# Designing a nanobody against a Streptomyces PucR regulator

The target is a PucR family transcriptional regulator from Streptomyces.

Target sequence: MGTEQERDESAGTMRDVLQRALWSPPLRDADELRTMIAAVEGYVRRLGPRLADLAPRMRGERQATALVVLRHVDDVLSGPTQGSTLADRLHDLSVVARSTLTMLEHPGPLEKPRSTACTLT

Starting nanobody, numbered sequentially rather than by an antibody scheme: QLQLVESGGGLVQPGGSLRLSCAASGFRFSLRDMAWVRQPHGKGLEYIATITGLLGEKWYSDSVKGRFTISRDNAKNTLYLQMNSLKPEDTAMYYCAKTHQRKGRPPLIEYKGQGTQVTVSS

Structure prediction before any mutation:
């Protein structure tokens, strides 16, 4: 897993993969689907924590949306829906990854990073 | 089994309002892009409004912008279309659609329901 994640994982590269996964594609075989599922699942696992760190600094409705996205991150990473196909799995992961990436790229106005508070009292 | 069931159509006077509902089942509704499309009698389908999965980003055609509002309730697996200031040219069969994005093109309709008739009579 680490070796595969060492390739260029820029936002542009991720977005290109996600766009292809979300299009109405030609029929794909199961091996291609599994390969794409693994790649996109990796994107969700990397992007999710970044959004979780950012979300407390976001404001208003944008923050509420980020929290909804984070719940779906947890949900899709818990496994496929019963009865879903590989194509359905890839689509669900890809929507969550795209949404997470969009929130990271366009978080709206941010609050200042919070100062470390004294907790020893 | 994938299902989309529209409801809420009917006969209204110009200037009136209607709220359409679409009950969805058989897929993870919250993650799928959805649309309302309409078909006037004897004419082709027209995209009216779309809403993306998860982030809920909306688009409206110029013919309905400012008068119609698309929304979704992911907890109830239901898509809505609030239609205000209805005009006779809004008379059509209205369909709820599960869609896929396409680069630089209108979304592809993957599945649509049987529709609900809206008639606006002057």
């Amino acid at each position: 897993m680490g070796t595969e994640q060492e390739r260029d994982e820029s936002a542009g590269t991720m977005r290109d993969v996600l766009q292809r996964a979300l299009w109405s594609p030609p029929l794909r075989d199961a091996d291609e689907l599994r390969t794409m599922i693994a790649a996109v699942e990796g994107y969700v696992r990397r992007l999710g924590p970044r959004l979780a760190d950012l979300a407390p600094r976001m404001r208003g409705e944008r923050q509420a949306t980020a929290l909804v996205v984070l719940r779906h991150v947890d949900d899709v990473l818990s496994g496929p829906t019963q009865g879903s196909t590989l194509a359905d799995r890839l689509h669900d992961l890809s929507v969550v990854a795209r949404s997470t990436l969009t929130m990271l790229e366009h978080p709206g106005p941010l609050e200042k990073p919070r100062s470390t508070a004294c907790t020893l009292t | 089994q994938l299902q989309l069931v529209e409801s809420g159509g009917g006969l209204v006077q110009p200037g009136g309002s209607l709220r359409l509902s679409c009950a969805a089942s058989g897929f993870r509704f919250s993650l799928r892009d959805m649309a309302w499309v309409r078909q006037p009698h004897g004419k082709g389908l027209e995209y009216i409004a779309t809403i993306t999965g998860l982030l809920g980003e909306k688009w409206y055609s110029d013919s309905v912008k400012g008068r119609f509002t698309i929304s979704r309730d992911n907890a109830k697996n239901t898509l809505y279309l609030q239609m205000n200031s209805l005009k006779p040219e809004d008379t059509a069969m209205y369909y709820c659609a599960k869609t896929h994005q396409r680069k630089g093109r209108p979304p592809l309709i993957e599945y649509k329901g049987q529709g609900t008739q809206v008639t606006v009579s002057s």

Every complex here is a computed model, and every binding outcome is a prediction rather than a measurement.

## The target loop around W23 and S24

Q: What is H100->R in the binder likely to do to binding?

A: Likely enhance it. Binder H100 hydrogen bonds to the backbone of target L22, where a helix gives way to a loop. Arginine bonds to the backbones of both target A21 and L22 and lies against L22, W23, S24 and P26. Next door, binder Q101 gains a backbone-to-backbone hydrogen bond with target S24. A long side chain tipped with several hydrogen bond donors plausibly suits the exposed carbonyls at a helix end. This mutant becomes the baseline, the design against which new substitutions are judged.

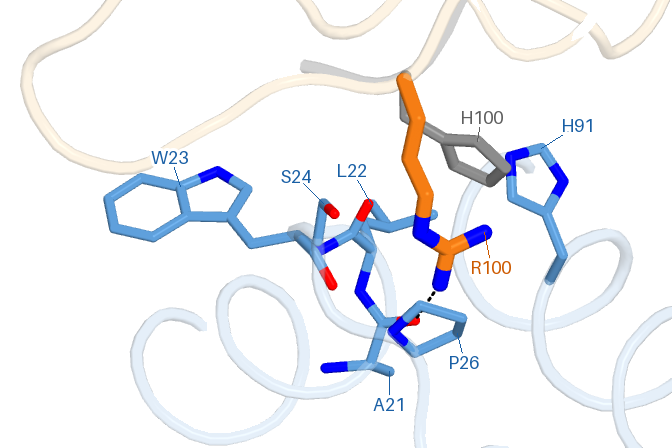
H100->R, with the old side chain in gray, the new one in orange, and target A21, L22, W23, S24, P26 and H91 in blue. Dashes in these pictures mark polar contacts in a single prediction; a bond that most other predictions lack is treated as absent in the text.

Q: Is R100->W bad news for the binder?

A: Yes, binding is predicted to weaken. Tryptophan rests against target L22, S24 and H91, but gives up arginine's hydrogen bonds to the target backbone and its contact with W23 and P26. A salt bridge appears between binder D33 and target R98, apparently too little to compensate. The baseline keeps R100.

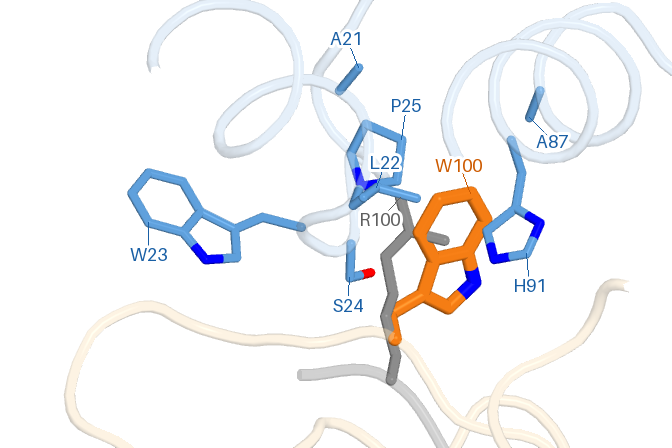
R100->W beside target A21, L22, W23, S24 and H91.

Q: Briefly: R100->L and binding?

A: Impairs it, by prediction. Leucine touches only target S24, and its side chain cannot hydrogen bond to A21 or L22. It seems to lack both the reach and the polar tip that this site rewards, and R100 stays.

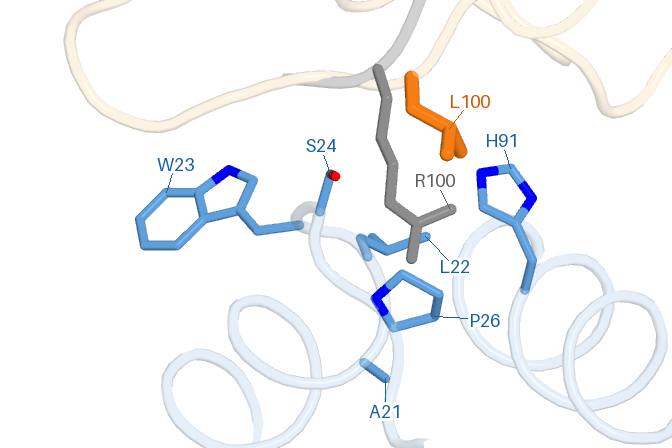
R100->L beside target A21, L22, W23, S24 and P26.

Q: What is L108->E likely to do to binding?

A: Likely strengthen it. Binder L108 only grazes target S24, whereas glutamate forms a hydrogen bond with it. Binder Q101 also settles against target W23. A carboxylate is probably a better partner than a hydrocarbon for this small polar loop residue. E108 joins R100 in the baseline.

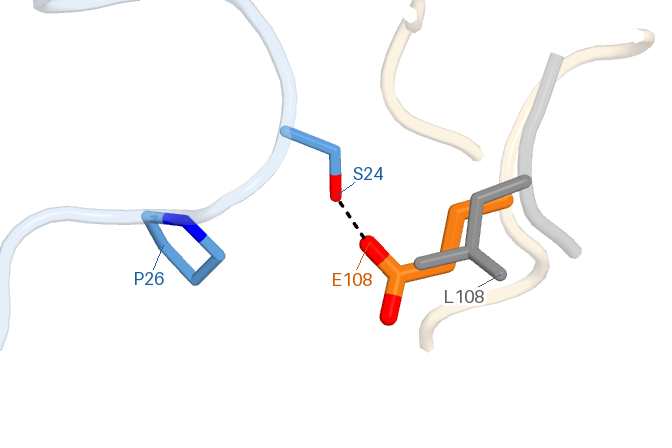
L108->E near target S24 and P26.

Q: May I ask whether R100->Y is bad news for binding?

A: Yes, the predicted loss is large. Tyrosine leans on target P26 and H91, but the hydrogen bonds to A21 and L22 disappear, as does the packing along L22, W23 and S24. Binder Q101 loses a hydrogen bond to target W23, and binder E110 ends up near target D88, where their negative charges may repel. Tyrosine, tryptophan and leucine all forfeit the bonds to the target backbone, which suggests that bulk cannot replace them. The baseline is unchanged.

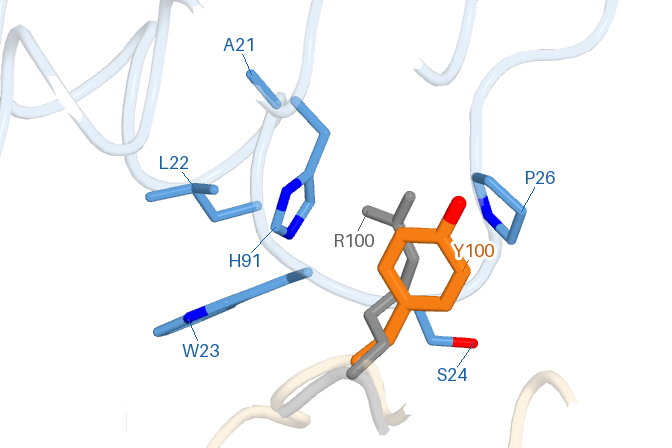
R100->Y beside target A21, L22, W23, S24, P26 and H91.

## The helical face and neighboring W23

Q: In short: R28->S + G53->P + Q101->P + K103->R and binding?

A: The models say the set improves it. Binder R28 has a salt bridge with target D75, a hydrogen bond to T81 and contact with V76 and D92, while serine merely brushes D92. At binder position 53, proline turns a glancing contact with target V95 into real packing. Binder P101 loses glutamine's hydrogen bond to target W23, but still lies against that ring and keeps the backbone bond with S24. Binder R103 rests on target W23 as lysine does.

Elsewhere, binder E108 gains packing with target S24, binder L31 loses touch with target V96, and binder R32 loses its hydrogen bond to target H91. The prolines may help by adding nonpolar contact and stiffening their loops, but no single substitution can be credited. All four enter the baseline.

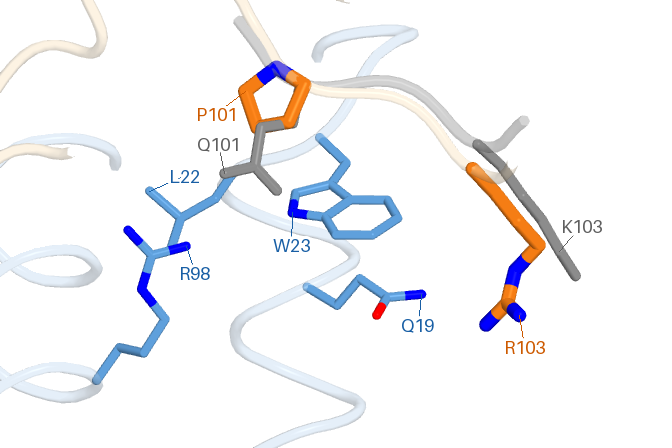
Q101->P + K103->R with target Q19, L22, W23 and R98.

Q: What is R32->N likely to do to binding?

A: Likely nothing. Binder R32 forms salt bridges with target D88 and D92 and sits against H91. Asparagine drops both bridges but stays against H91 and hydrogen bonds to it. The backbone of binder L31 also bonds to target H91, while binder E108 loses its packing with target S24. The new bonds may offset the losses. R32 remains.

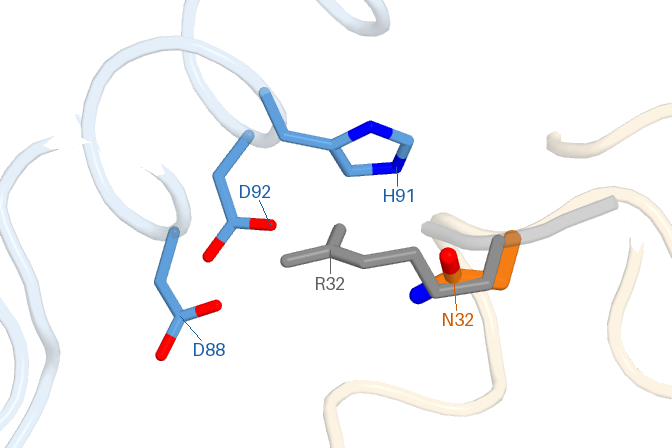
R32->N facing target D88, H91 and D92.

Q: Would S30->A be bad news for binding?

A: No, it is predicted to be neither good nor bad. Binder S30 hydrogen bonds to target H72, and alanine, lacking the hydroxyl, hardly reaches it. That bond therefore appears to contribute little. The baseline retains S30.

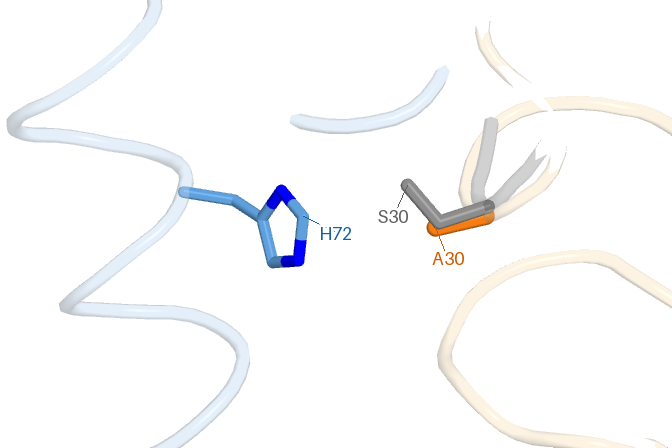
S30->A next to target H72.

Q: Briefly: P101->E and binding?

A: No clear effect is predicted. Like proline, glutamate lies against target W23 and keeps the backbone bond with S24. It adds a hydrogen bond to W23 and a salt bridge with target R98, so the contacts alone do not explain the tie. The cost of stripping water from a charge might cancel the gains. P101 stays.

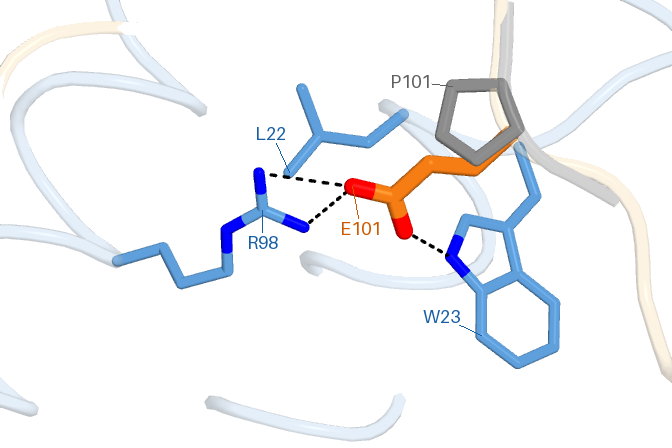
P101->E with target L22, W23 and R98.

Q: What is R103->N likely to do to binding?

A: Likely very little. Asparagine touches target W23 just as arginine does, and binder R100 regains a hydrogen bond to the backbone of target A21, a contact that comes and goes between models. A positive charge seems unnecessary at binder position 103. The substitution is not carried forward.

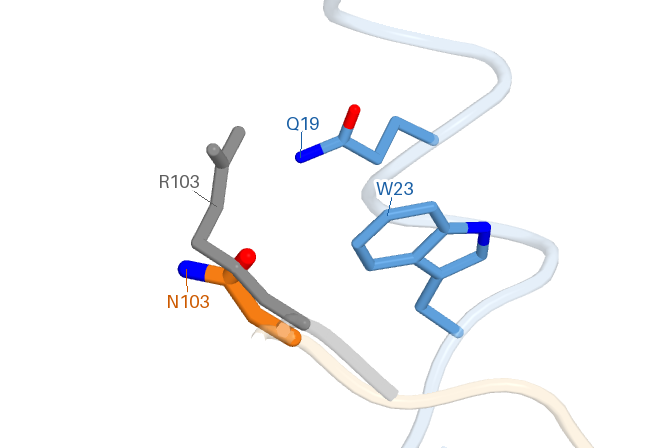
R103->N near target Q19 and W23.

Q: Is R103->K bad news for the binder?

A: No, expected binding is about the same. Lysine, the starting residue, also rests on target W23, and binder R100 again picks up the bond to target A21. This reversal suggests that K103->R contributes little to the earlier four-substitution gain. The baseline keeps R103.

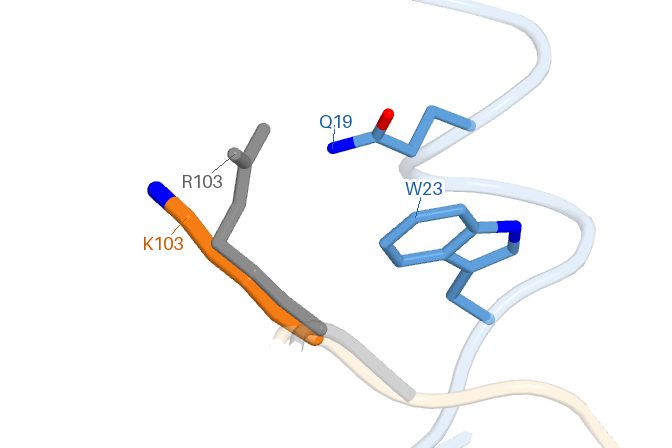
R103->K near target Q19 and W23.

Q: In short: D33->A + P53->G + P101->K + E108->V and binding?

A: The set impairs it greatly, by prediction. Neither residue at binder position 33 has a lasting target contact here. Glycine at binder position 53 gives up the packing against target V95, while binder K101 preserves proline's contacts with target W23 and S24. Binder V108 only skims target S24, losing glutamate's hydrogen bond and packing. Binder R32 gains a hydrogen bond to target H91. The losses at binder positions 53 and 108 are plausible causes, but this mutant cannot separate the four substitutions. None is kept.

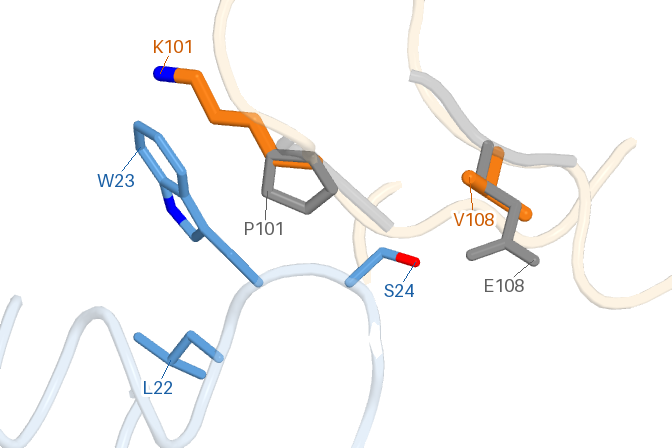
P101->K + E108->V with target L22, W23 and S24.

## Around target H72, D92 and R98

Q: What is L31->H likely to do to binding?

A: Likely nothing much. Binder L31 nestles against target H72, D92 and V95. Histidine still contacts D92 and V95, hydrogen bonds to H72 and D92, and bonds through its backbone to target H91. Meanwhile, binder S30 loses its bond to target H72. This partly polar, partly nonpolar patch seems to accept either chemistry. L31 stays.

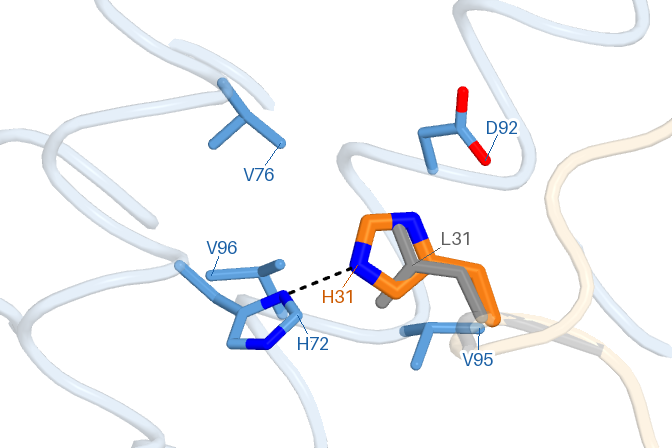
L31->H among target H72, V76, D92, V95 and V96.

Q: May I ask whether P101->K alone is bad news for binding?

A: No, the prediction is neither good nor bad. Lysine maintains the contact with target W23 and the backbone bond with S24, although it brings a positive charge close to target R98. Proline, glutamate and lysine fare alike, so these shared contacts probably matter more than charge. The large loss in the combined mutant thus likely involves its other substitutions. The baseline keeps P101.

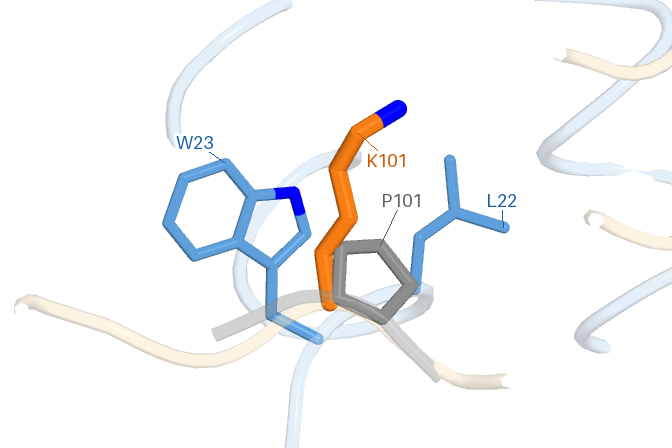
P101->K beside target L22 and W23.

Q: Briefly: S28->N and binding?

A: No real effect is expected. Binder S28 makes only faint contact with target D92, and asparagine reaches it with a hydrogen bond. Binder L31 regains contact with target V96, but binder S30 loses its bond to target H72. These small exchanges may balance out, and S28 remains.

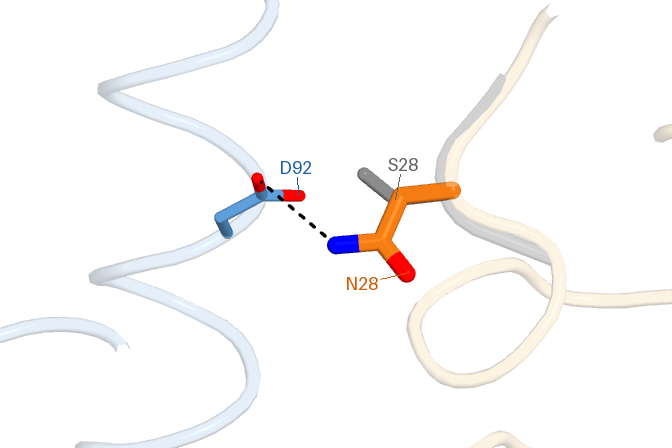
S28->N next to target D92.

## The whole interface

The best design carries R28->S + G53->P + H100->R + Q101->P + K103->R + L108->E. It is predicted to bind far better than the starting nanobody, and its interface is modelled with confidence.

Final sequence: QLQLVESGGGLVQPGGSLRLSCAASGFSFSLRDMAWVRQPHGKGLEYIATITPLLGEKWYSDSVKGRFTISRDNAKNTLYLQMNSLKPEDTAMYYCAKTRPRRGRPPEIEYKGQGTQVTVSS

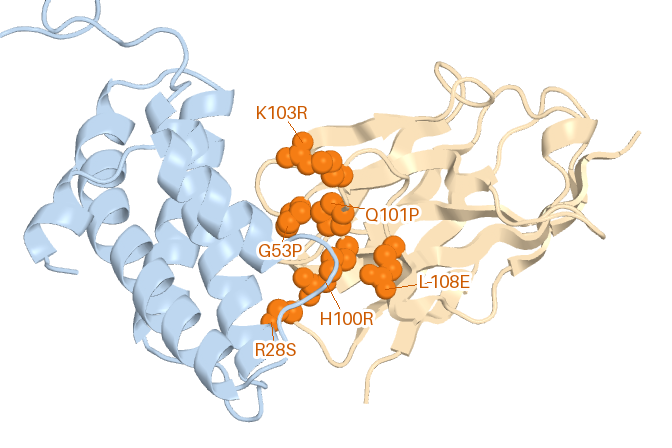
The final complex, with the target in pale blue, the binder in pale orange and the side chains that differ from the start as orange spheres.

At the target loop, the predictions favor arginine at binder position 100, bonding to the backbone of target L22 and lying along W23, S24 and P26. They also favor glutamate over leucine at binder position 108, where it hydrogen bonds to target S24. Binder positions 101 and 103 accept varied side chains, all of which keep contact with target W23.

On the helical face, the favored design sets nonpolar binder residues P53, L54 and L55 against the patch formed by target V95, V96, S99, T102 and M103, though none of the three is tested alone. Binder L31 and R32 cover target H72, D88, H91 and D92, with histidine at 31 or asparagine at 32 predicted to serve about as well. Binder positions 28 and 30 appear not to need their hydrogen bonds.

The predictions argue against tryptophan, tyrosine or leucine at binder position 100, and against the combined change that removes D33, P53 and E108. An extra hydrogen bond or salt bridge at a tolerant position does not by itself improve predicted binding.